User: The target is a bacterial protein annotated as Pathogenicity locus: MKTNYSKPQVIKNLKVIPGVGDKTAGDLWTLGIRQVSDLQGKDPELLYHRLCHEAGYQIDRCMLYVLRCAVYYASNPVHDPNLLKWWNWKDHSDQAKPK

The starting binder is a nanobody: EVQLVESGGGLVQPGGSLRLSCAASGRTSSINIMAWFRQAPGQEREFVAGISWSDGSTLYADSVRGRFTNSRDNSKNTLYLQMNSLRAEDTAVYYCAAGYGSSLKLAGLIGAYSYWGQGTLVTVSS

Backbone model:
Amino acid sequence: MKTNYSKPQVIKNLKVIPGVGDKTAGDLWTLGIRQVSDLQGKDPELLYHRLCHEAGYQIDRCMLYVLRCAVYYASNPVHDPNLLKWWNWKDHSDQAKPK
Amino acid sequence: EVQLVESGGGLVQPGGSLRLSCAASGRTSSINIMAWFRQAPGQEREFVAGISWSDGSTLYADSVRGRFTNSRDNSKNTLYLQMNSLRAEDTAVYYCAAGYGSSLKLAGLIGAYSYWGQGTLVTVSS
């Protein structure tokens, strides 16, 4: 039995995810995410590119790192504390890309 | 989605060598790290070797350092594990894994990997 929560309630519920505040939860709402389990198995890079498309500009890449962490959070019932730190999900190559 | 297919497992004598392959297909442009894990009967899945897909940096478990070599072929999206000087304790099912993040210091964490192969059996026995 699935209830349709209001946007404020969805935002509150999504904020249990590490690194997800009001702004990021609003972005997840824009993507059609209504509960944490909706993130299970999603591709974080696809979600990030869809957000950028909807916004009409490129959102800071830290959003992608938060999304990687969020998909991990939603996809696993038990969590390693190091994988709940969204900054640990940054690209290895982000610092090494040539000009 | 990303699909991982391992091959190259088999029966080998102690001191012998095997080369495992993991072919990655599908939406691989988002993959930043790949790794090999192994699982012996009655044991938890353990990290063997990881590689950063962006710059080729590698990390090895202490138990295999100097005997196993991780490498990749970017043109075929294929990860290799060259296993030399094999020992009875290397007997396990070997799994290829792929993930979206990033740091090799976390490469040993199973949760960092979103995609897994079905495994290939390596048996080291006299």

What does the site look like?

Advisor: The target offers an acidic patch at Asp43 and Glu45 beside Arg68, a hydrophobic surface at Leu83 and Trp89, and a loop from Lys90 to Ser93. The binder meets the acidic patch with CDR1, the loop with CDR2, and all three with CDR3. Numbering is sequential along each chain, without an antibody scheme. All structures and binding effects here come from computation, not experiment.

User: Each mutant carries binder swaps and is compared with the template, the best design so far. What does p.Ser30Arg in CDR1 do?

Advisor: It is predicted to impair binding. Serine rests against the target's Glu45. Arginine keeps that contact and forms salt bridges with Glu45 and Asp91, but also approaches the target's Arg61, whose like charge may outweigh the gains.

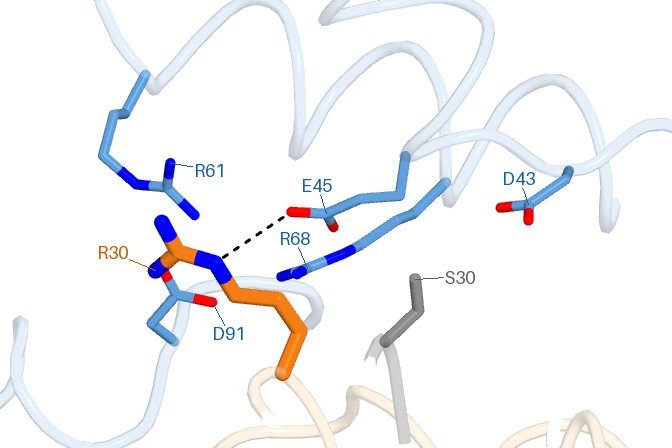
The p.Ser30Arg swap, old side chain gray and new orange, with target residues including Glu45, Arg61 and Asp91 in blue. Only one of the repeated predictions is pictured each time, with dashes for its possible hydrogen bonds; the description keeps to bonds found in a majority of the models.

User: And p.Ser102Tyr in CDR3?

Advisor: It comes out far behind in the prediction. Serine hydrogen-bonds to the target's backbone at Asn88 and Lys90, while the mutant cannot be placed reliably. A ring may be too bulky so near that backbone.

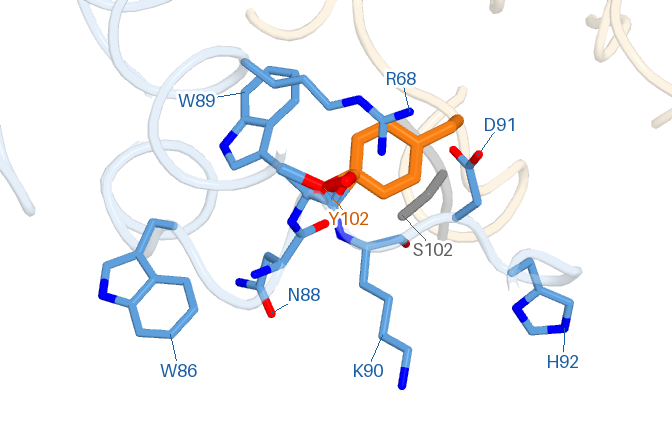
The p.Ser102Tyr swap with target Asn88, Lys90 and Asp91.

User: What about p.Ser102Glu?

Advisor: It is computed to be unfavorable. The binding arrangement is again uncertain, but a longer, negative side chain plausibly fits poorly where serine adjoins the target's Asp91.

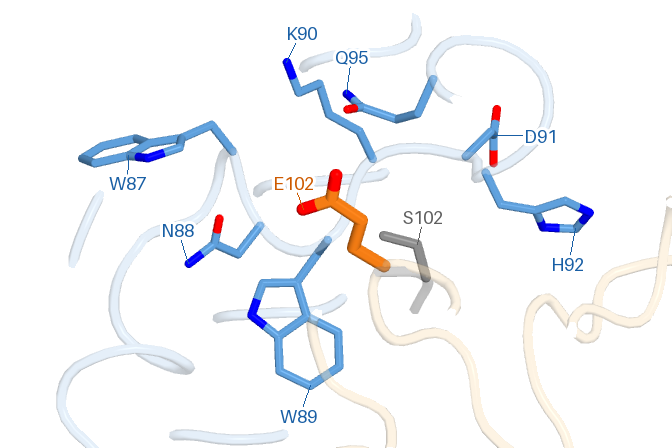
The p.Ser102Glu swap with target Asn88, Lys90 and Asp91.

User: How does p.Ala112Tyr in CDR3 fare?

Advisor: The modelled interface improves greatly, and this mutant becomes the template. Alanine only grazes the target's Leu83 and Trp89. Tyrosine lies against both and hydrogen-bonds to the backbone of Asn88, apparently filling hydrophobic space while anchoring its hydroxyl. The binder's Ser54 and Tyr100 also gain hydrogen bonds to the target's His92 and Asp43, respectively.

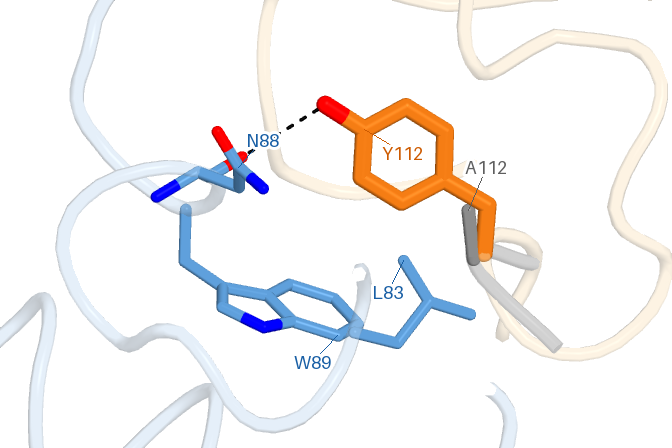
The p.Ala112Tyr swap with target Leu83, Asn88 and Trp89.

User: What happens with p.Leu104Phe in CDR3?

Advisor: It is predicted to impair binding severely. Neither side chain touches the target consistently, so direct contacts do not explain this. The binder's Tyr100 and Ser102 lose hydrogen bonds to the target's Asp43 and Lys90, perhaps because CDR3 changes shape.

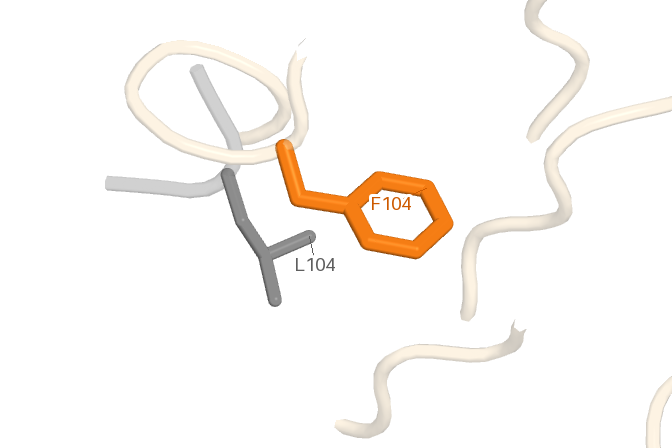
The p.Leu104Phe swap, with no target residue near enough to draw.

User: And p.Asp55Lys in CDR2 with p.Ser102Val and p.Ser103Asp in CDR3?

Advisor: The modelled interface deteriorates sharply. Valine still touches the target's His92, and now Asp91, but lacks serine's hydrogen bonds to Gln95 and the Lys90 backbone. The binder's Lys55 and Asp103 find no lasting partner where their predecessors made faint contact. The lost bonds may matter, but no swap is isolated.

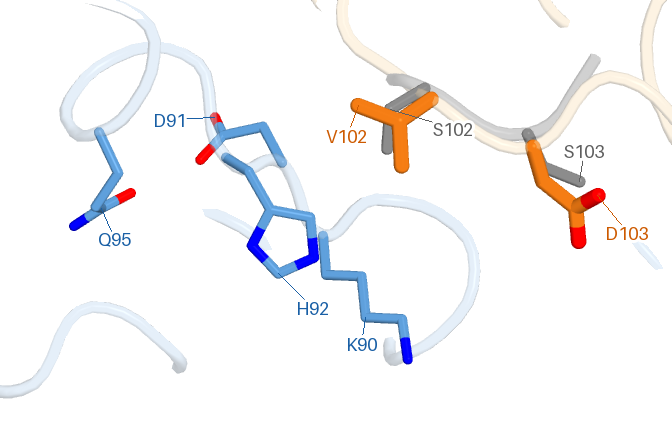
The p.Ser102Val and p.Ser103Asp swaps with target Lys90, Asp91, His92 and Gln95.

User: What of p.Ser54Asn in CDR2 with p.Gly101Trp and p.Gly111Ser in CDR3?

Advisor: The combination is computed to be strongly unfavorable, with no dependable placement. In the template, Ser54 hydrogen-bonds to the target's His92, and both glycines skim the surface around its Trp89. Crowding is possible, though the blame cannot be assigned.

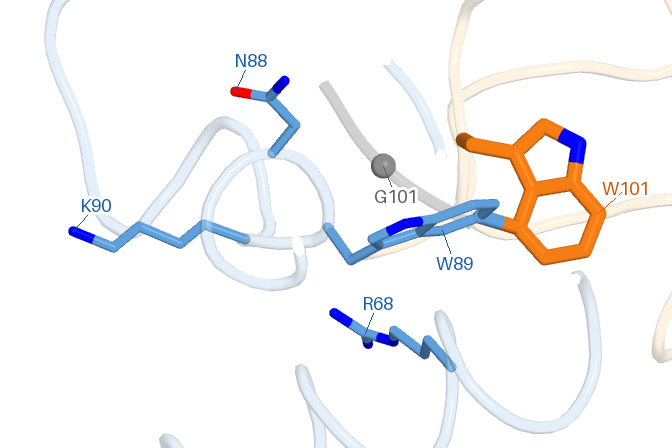
The p.Gly101Trp swap with target Arg68, Asn88, Trp89 and Lys90.

User: And p.Gly111Glu alone?

Advisor: This mutant falls far behind in the prediction, and its position on the target is unclear. Glycine brushes the target's Tyr72, Leu83 and Trp89, a largely nonpolar setting that probably has little room for a charged side chain.

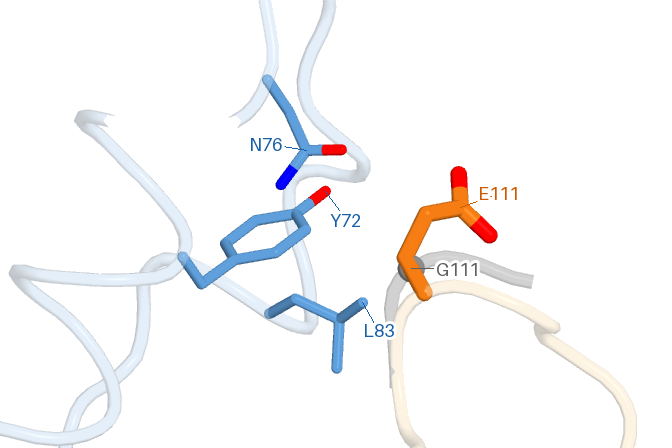
The p.Gly111Glu swap with target Tyr72, Asn76 and Leu83.

User: How about p.Ser102Asn, p.Leu106Glu and p.Tyr112His, all in CDR3?

Advisor: Together they are predicted to impair binding greatly. No trustworthy arrangement emerges. The swaps alter serine's bonding partner role at the target's Lys90, put a charge where leucine meets Asn82 and Asn88, and shrink the ring covering Leu83 and Trp89. Any could contribute.

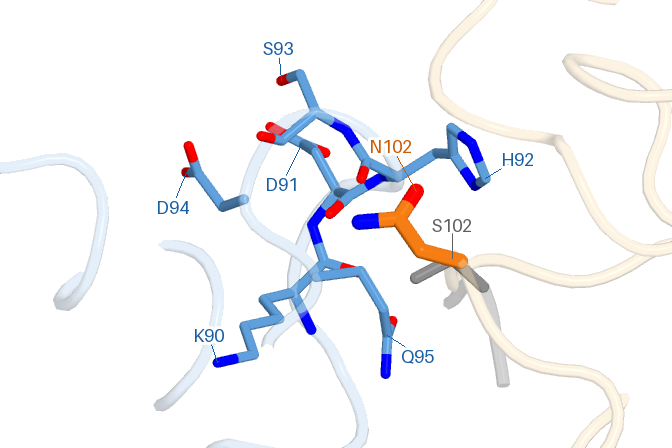
The p.Ser102Asn swap, laid onto the template's pose, with target Lys90, Asp91, His92 and Gln95.

User: What do p.Ser30Phe, p.Asp55Gly and p.Ser102Gly do together?

Advisor: They come out ahead in the prediction, giving a new template. Phenylalanine trades serine's hydrogen bond to the target's Glu45 for packing against Glu45 and His49. The binder's Gly102 bonds through its own backbone to the target's His92 and Lys90 backbone, perhaps because having no side chain allows a close approach. Gly55 makes no lasting contact.

The binder also shifts: its Arg27 gains a salt bridge with the target's Asp43 and its Asn32 a hydrogen bond to Asp91, while its Ser54 leaves His92. The credit belongs to the set.

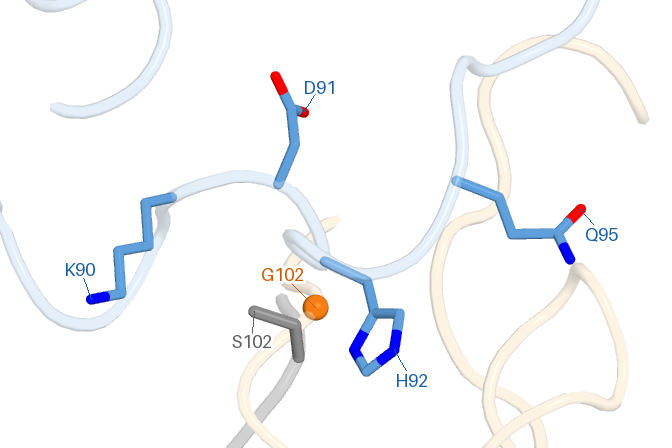
The p.Ser102Gly swap with target Lys90, Asp91, His92 and Gln95.

User: What about reverting with p.Tyr112Ala?

Advisor: The modelled interface deteriorates markedly. Alanine hardly reaches the target's Leu83 and Trp89 and cannot make tyrosine's bond to the Asn88 backbone. The binder's Asn32 and Gly102 lose hydrogen bonds too, suggesting that the ring steadies the wider interface.

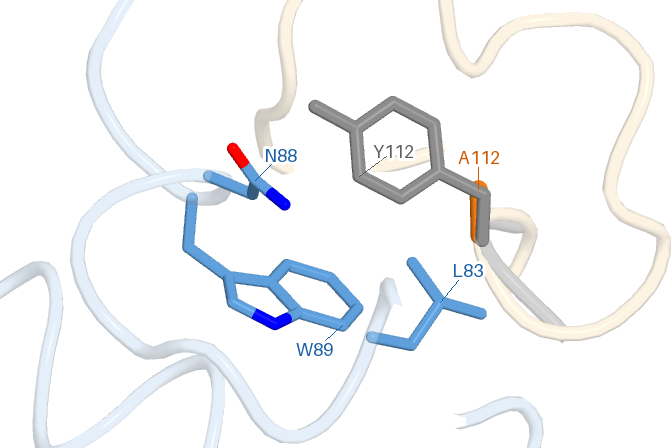
The p.Tyr112Ala swap with target Leu83, Asn88 and Trp89.

User: And p.Leu106Val?

Advisor: It is computed to be highly unfavorable. Leucine leans on the target's Asn88, whereas the shorter, beta-branched valine meets Leu83 instead. The binder's Asn32, Ser57 and Gly102 lose hydrogen bonds to the target's loop, though its Ser54 gains one. Leucine's reach and shape seem to matter.

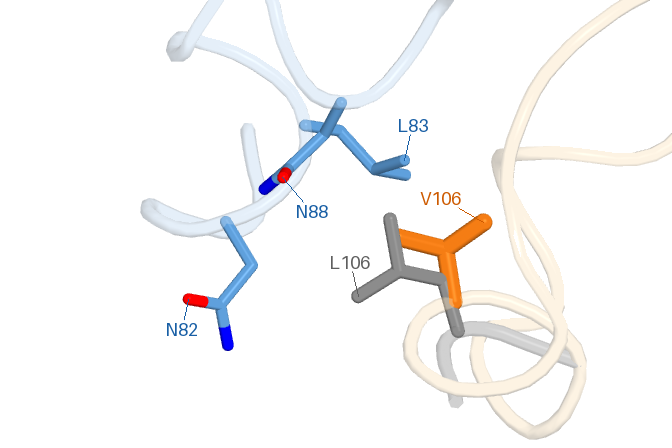
The p.Leu106Val swap with target Asn82, Leu83 and Asn88.

User: How does p.Gly101Arg do?

Advisor: The prediction puts it far behind, without settling on a pose. Glycine lightly touches the target's Trp89 and Lys90. Arginine may not fit there, or CDR3 may need glycine's flexibility.

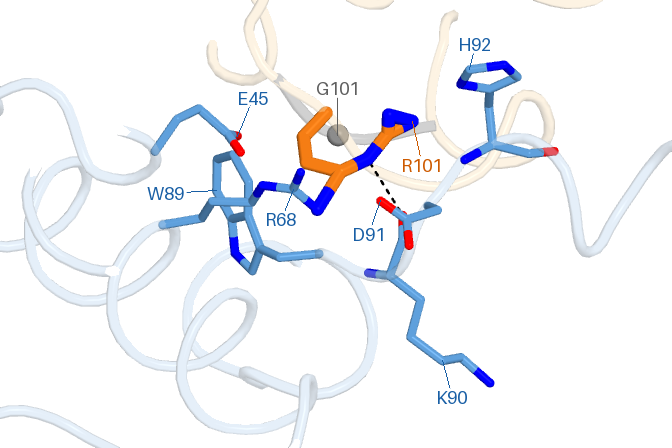
The p.Gly101Arg swap with target Arg68, Trp89 and Lys90.

User: What about p.Ser52Asn in CDR2 with p.Leu109Tyr and p.Tyr112Ala in CDR3?

Advisor: This mutant is predicted to impair binding substantially. The binder's Asn52 touches the target's His92, as serine does. Its Tyr109 keeps leucine's contacts with the target's Asp80 and Leu83 and adds a hydrogen bond to Asn82. Its Ala112, however, gives up the ring against Leu83 and Trp89. That swap is very costly alone, so it is the likeliest cause.

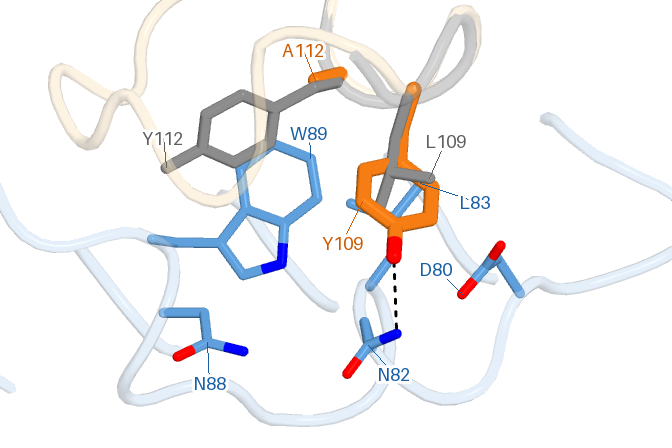
The p.Leu109Tyr and p.Tyr112Ala swaps with target Asp80, Asn82, Leu83, Asn88 and Trp89.

User: And p.Tyr100Arg in CDR3?

Advisor: Predicted binding is about the same, so the template stays. Both residues lie along the target's Pro44, Glu45 and Arg68 and bond to Arg68 through their backbone. Arginine replaces tyrosine's hydrogen bond to Asp43 with salt bridges to Asp43 and Glu45. The cost of stripping water from those charges may cancel the gain.

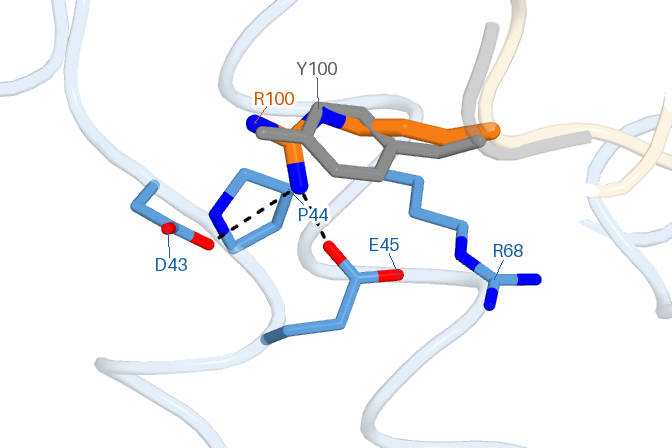
The p.Tyr100Arg swap with target Asp43, Pro44, Glu45 and Arg68.

User: What does p.Gly101Ile do?

Advisor: It is computed to be very unfavorable, and the binder's placement is doubtful. A hydrophobic side chain thus fails like a charged one beside the target's Trp89 and Lys90, which points to space or backbone shape as the constraint.

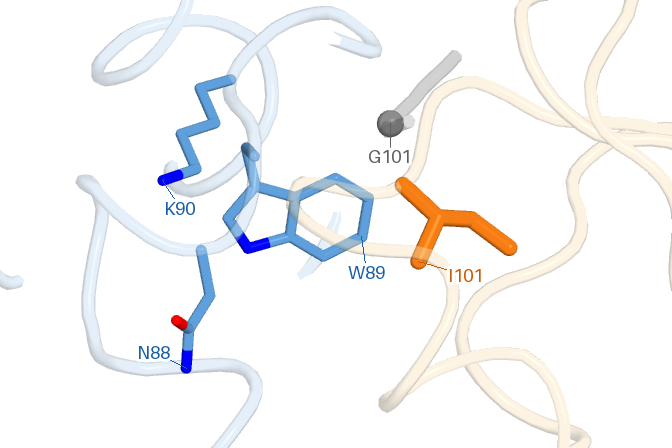
The p.Gly101Ile swap, laid onto the template's pose, with target Asn88, Trp89 and Lys90.

User: How about p.Ser103Gln?

Advisor: It is predicted to improve binding and becomes the template. Serine scarcely reaches the target's Asn88 and Lys90. Glutamine settles against both and hydrogen-bonds to the backbone of Lys90 and His92, so its length and amide appear to suit this loop. The binder shifts, and its Ser52 and Ser57 lose their contacts with His92.

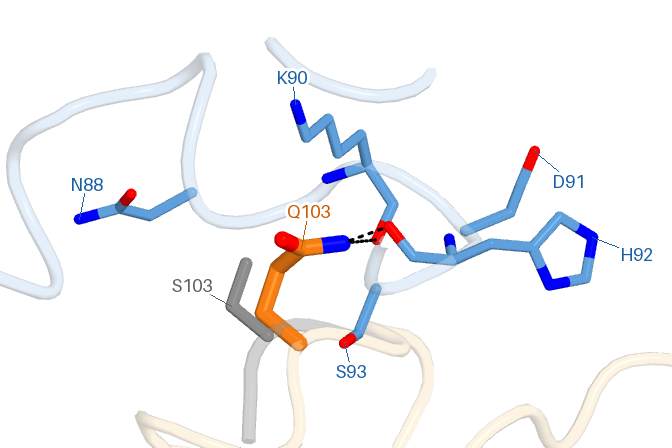
The p.Ser103Gln swap with target Asn88, Lys90 and His92.

User: And p.Leu109Tyr by itself?

Advisor: The modelled interface is essentially no better or worse, and the template keeps leucine. Tyrosine retains the contacts with the target's Asp80 and Leu83 and adds packing and a hydrogen bond at Asn82. That bond may merely replace one with water.

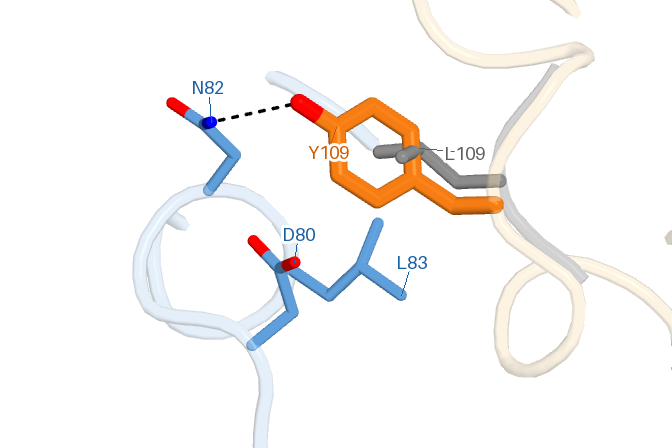
The p.Leu109Tyr swap with target Asp80, Asn82 and Leu83.

User: What about p.Tyr100Leu?

Advisor: It comes out behind in the prediction. The backbone bond to the target's Arg68 survives, but tyrosine's packing along Pro44, Glu45 and Arg68 is lost. Since arginine preserves that packing, leucine probably lacks the reach.

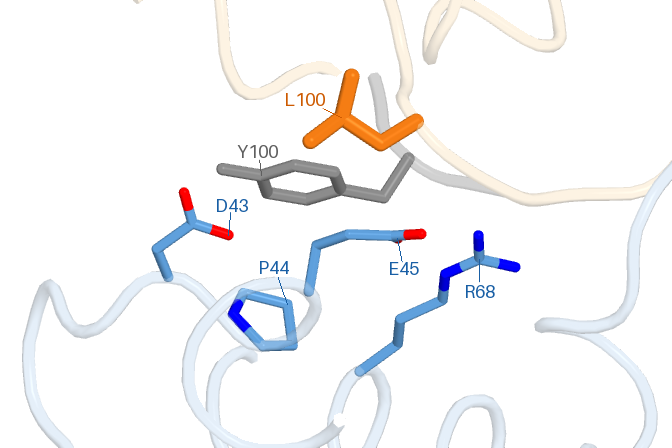
The p.Tyr100Leu swap with target Asp43, Pro44, Glu45 and Arg68.

User: Which design is best overall?

Advisor: The one carrying p.Ser30Phe, p.Asp55Gly, p.Ser102Gly, p.Ser103Gln and p.Ala112Tyr. It is far ahead of the start in the prediction, with a confidently modelled interface.

Its sequence is: EVQLVESGGGLVQPGGSLRLSCAASGRTSFINIMAWFRQAPGQEREFVAGISWSGGSTLYADSVRGRFTNSRDNSKNTLYLQMNSLRAEDTAVYYCAAGYGGQLKLAGLIGYYSYWGQGTLVTVSS

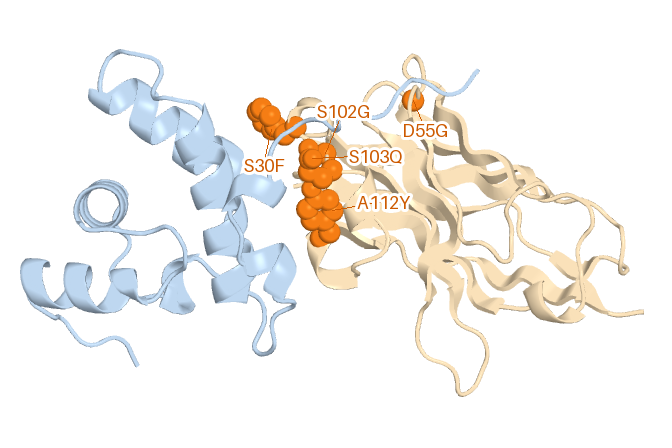
The final complex, target pale blue and binder pale orange, with side chains that differ from the start as orange spheres.

User: What does this target want from a binder?

Advisor: The predictions favor an interface carried mainly by CDR3. Binder position 112 wants tyrosine, covering the target's Leu83 and Trp89 and bonding to the Asn88 backbone. Position 103 wants glutamine, reaching the backbone of the target's Lys90 and His92. Position 100 needs a long side chain, tyrosine or arginine, along the target's Pro44, Glu45 and Arg68. Leucine suits 106, and leucine or tyrosine suits 109.

In CDR1, the binder's Arg27 pairs with the target's Asp43, its Phe30 meets Glu45 and its Asn32 meets Asp91. Phe30, Gly55 and Gly102 are supported only as a group.

The predictions favor keeping glycine at binder positions 101 and 111, a small residue at 102 and leucine at 104. They argue against arginine at 30, near the target's Arg61, and against shortening the side chains at 100, 106 or 112.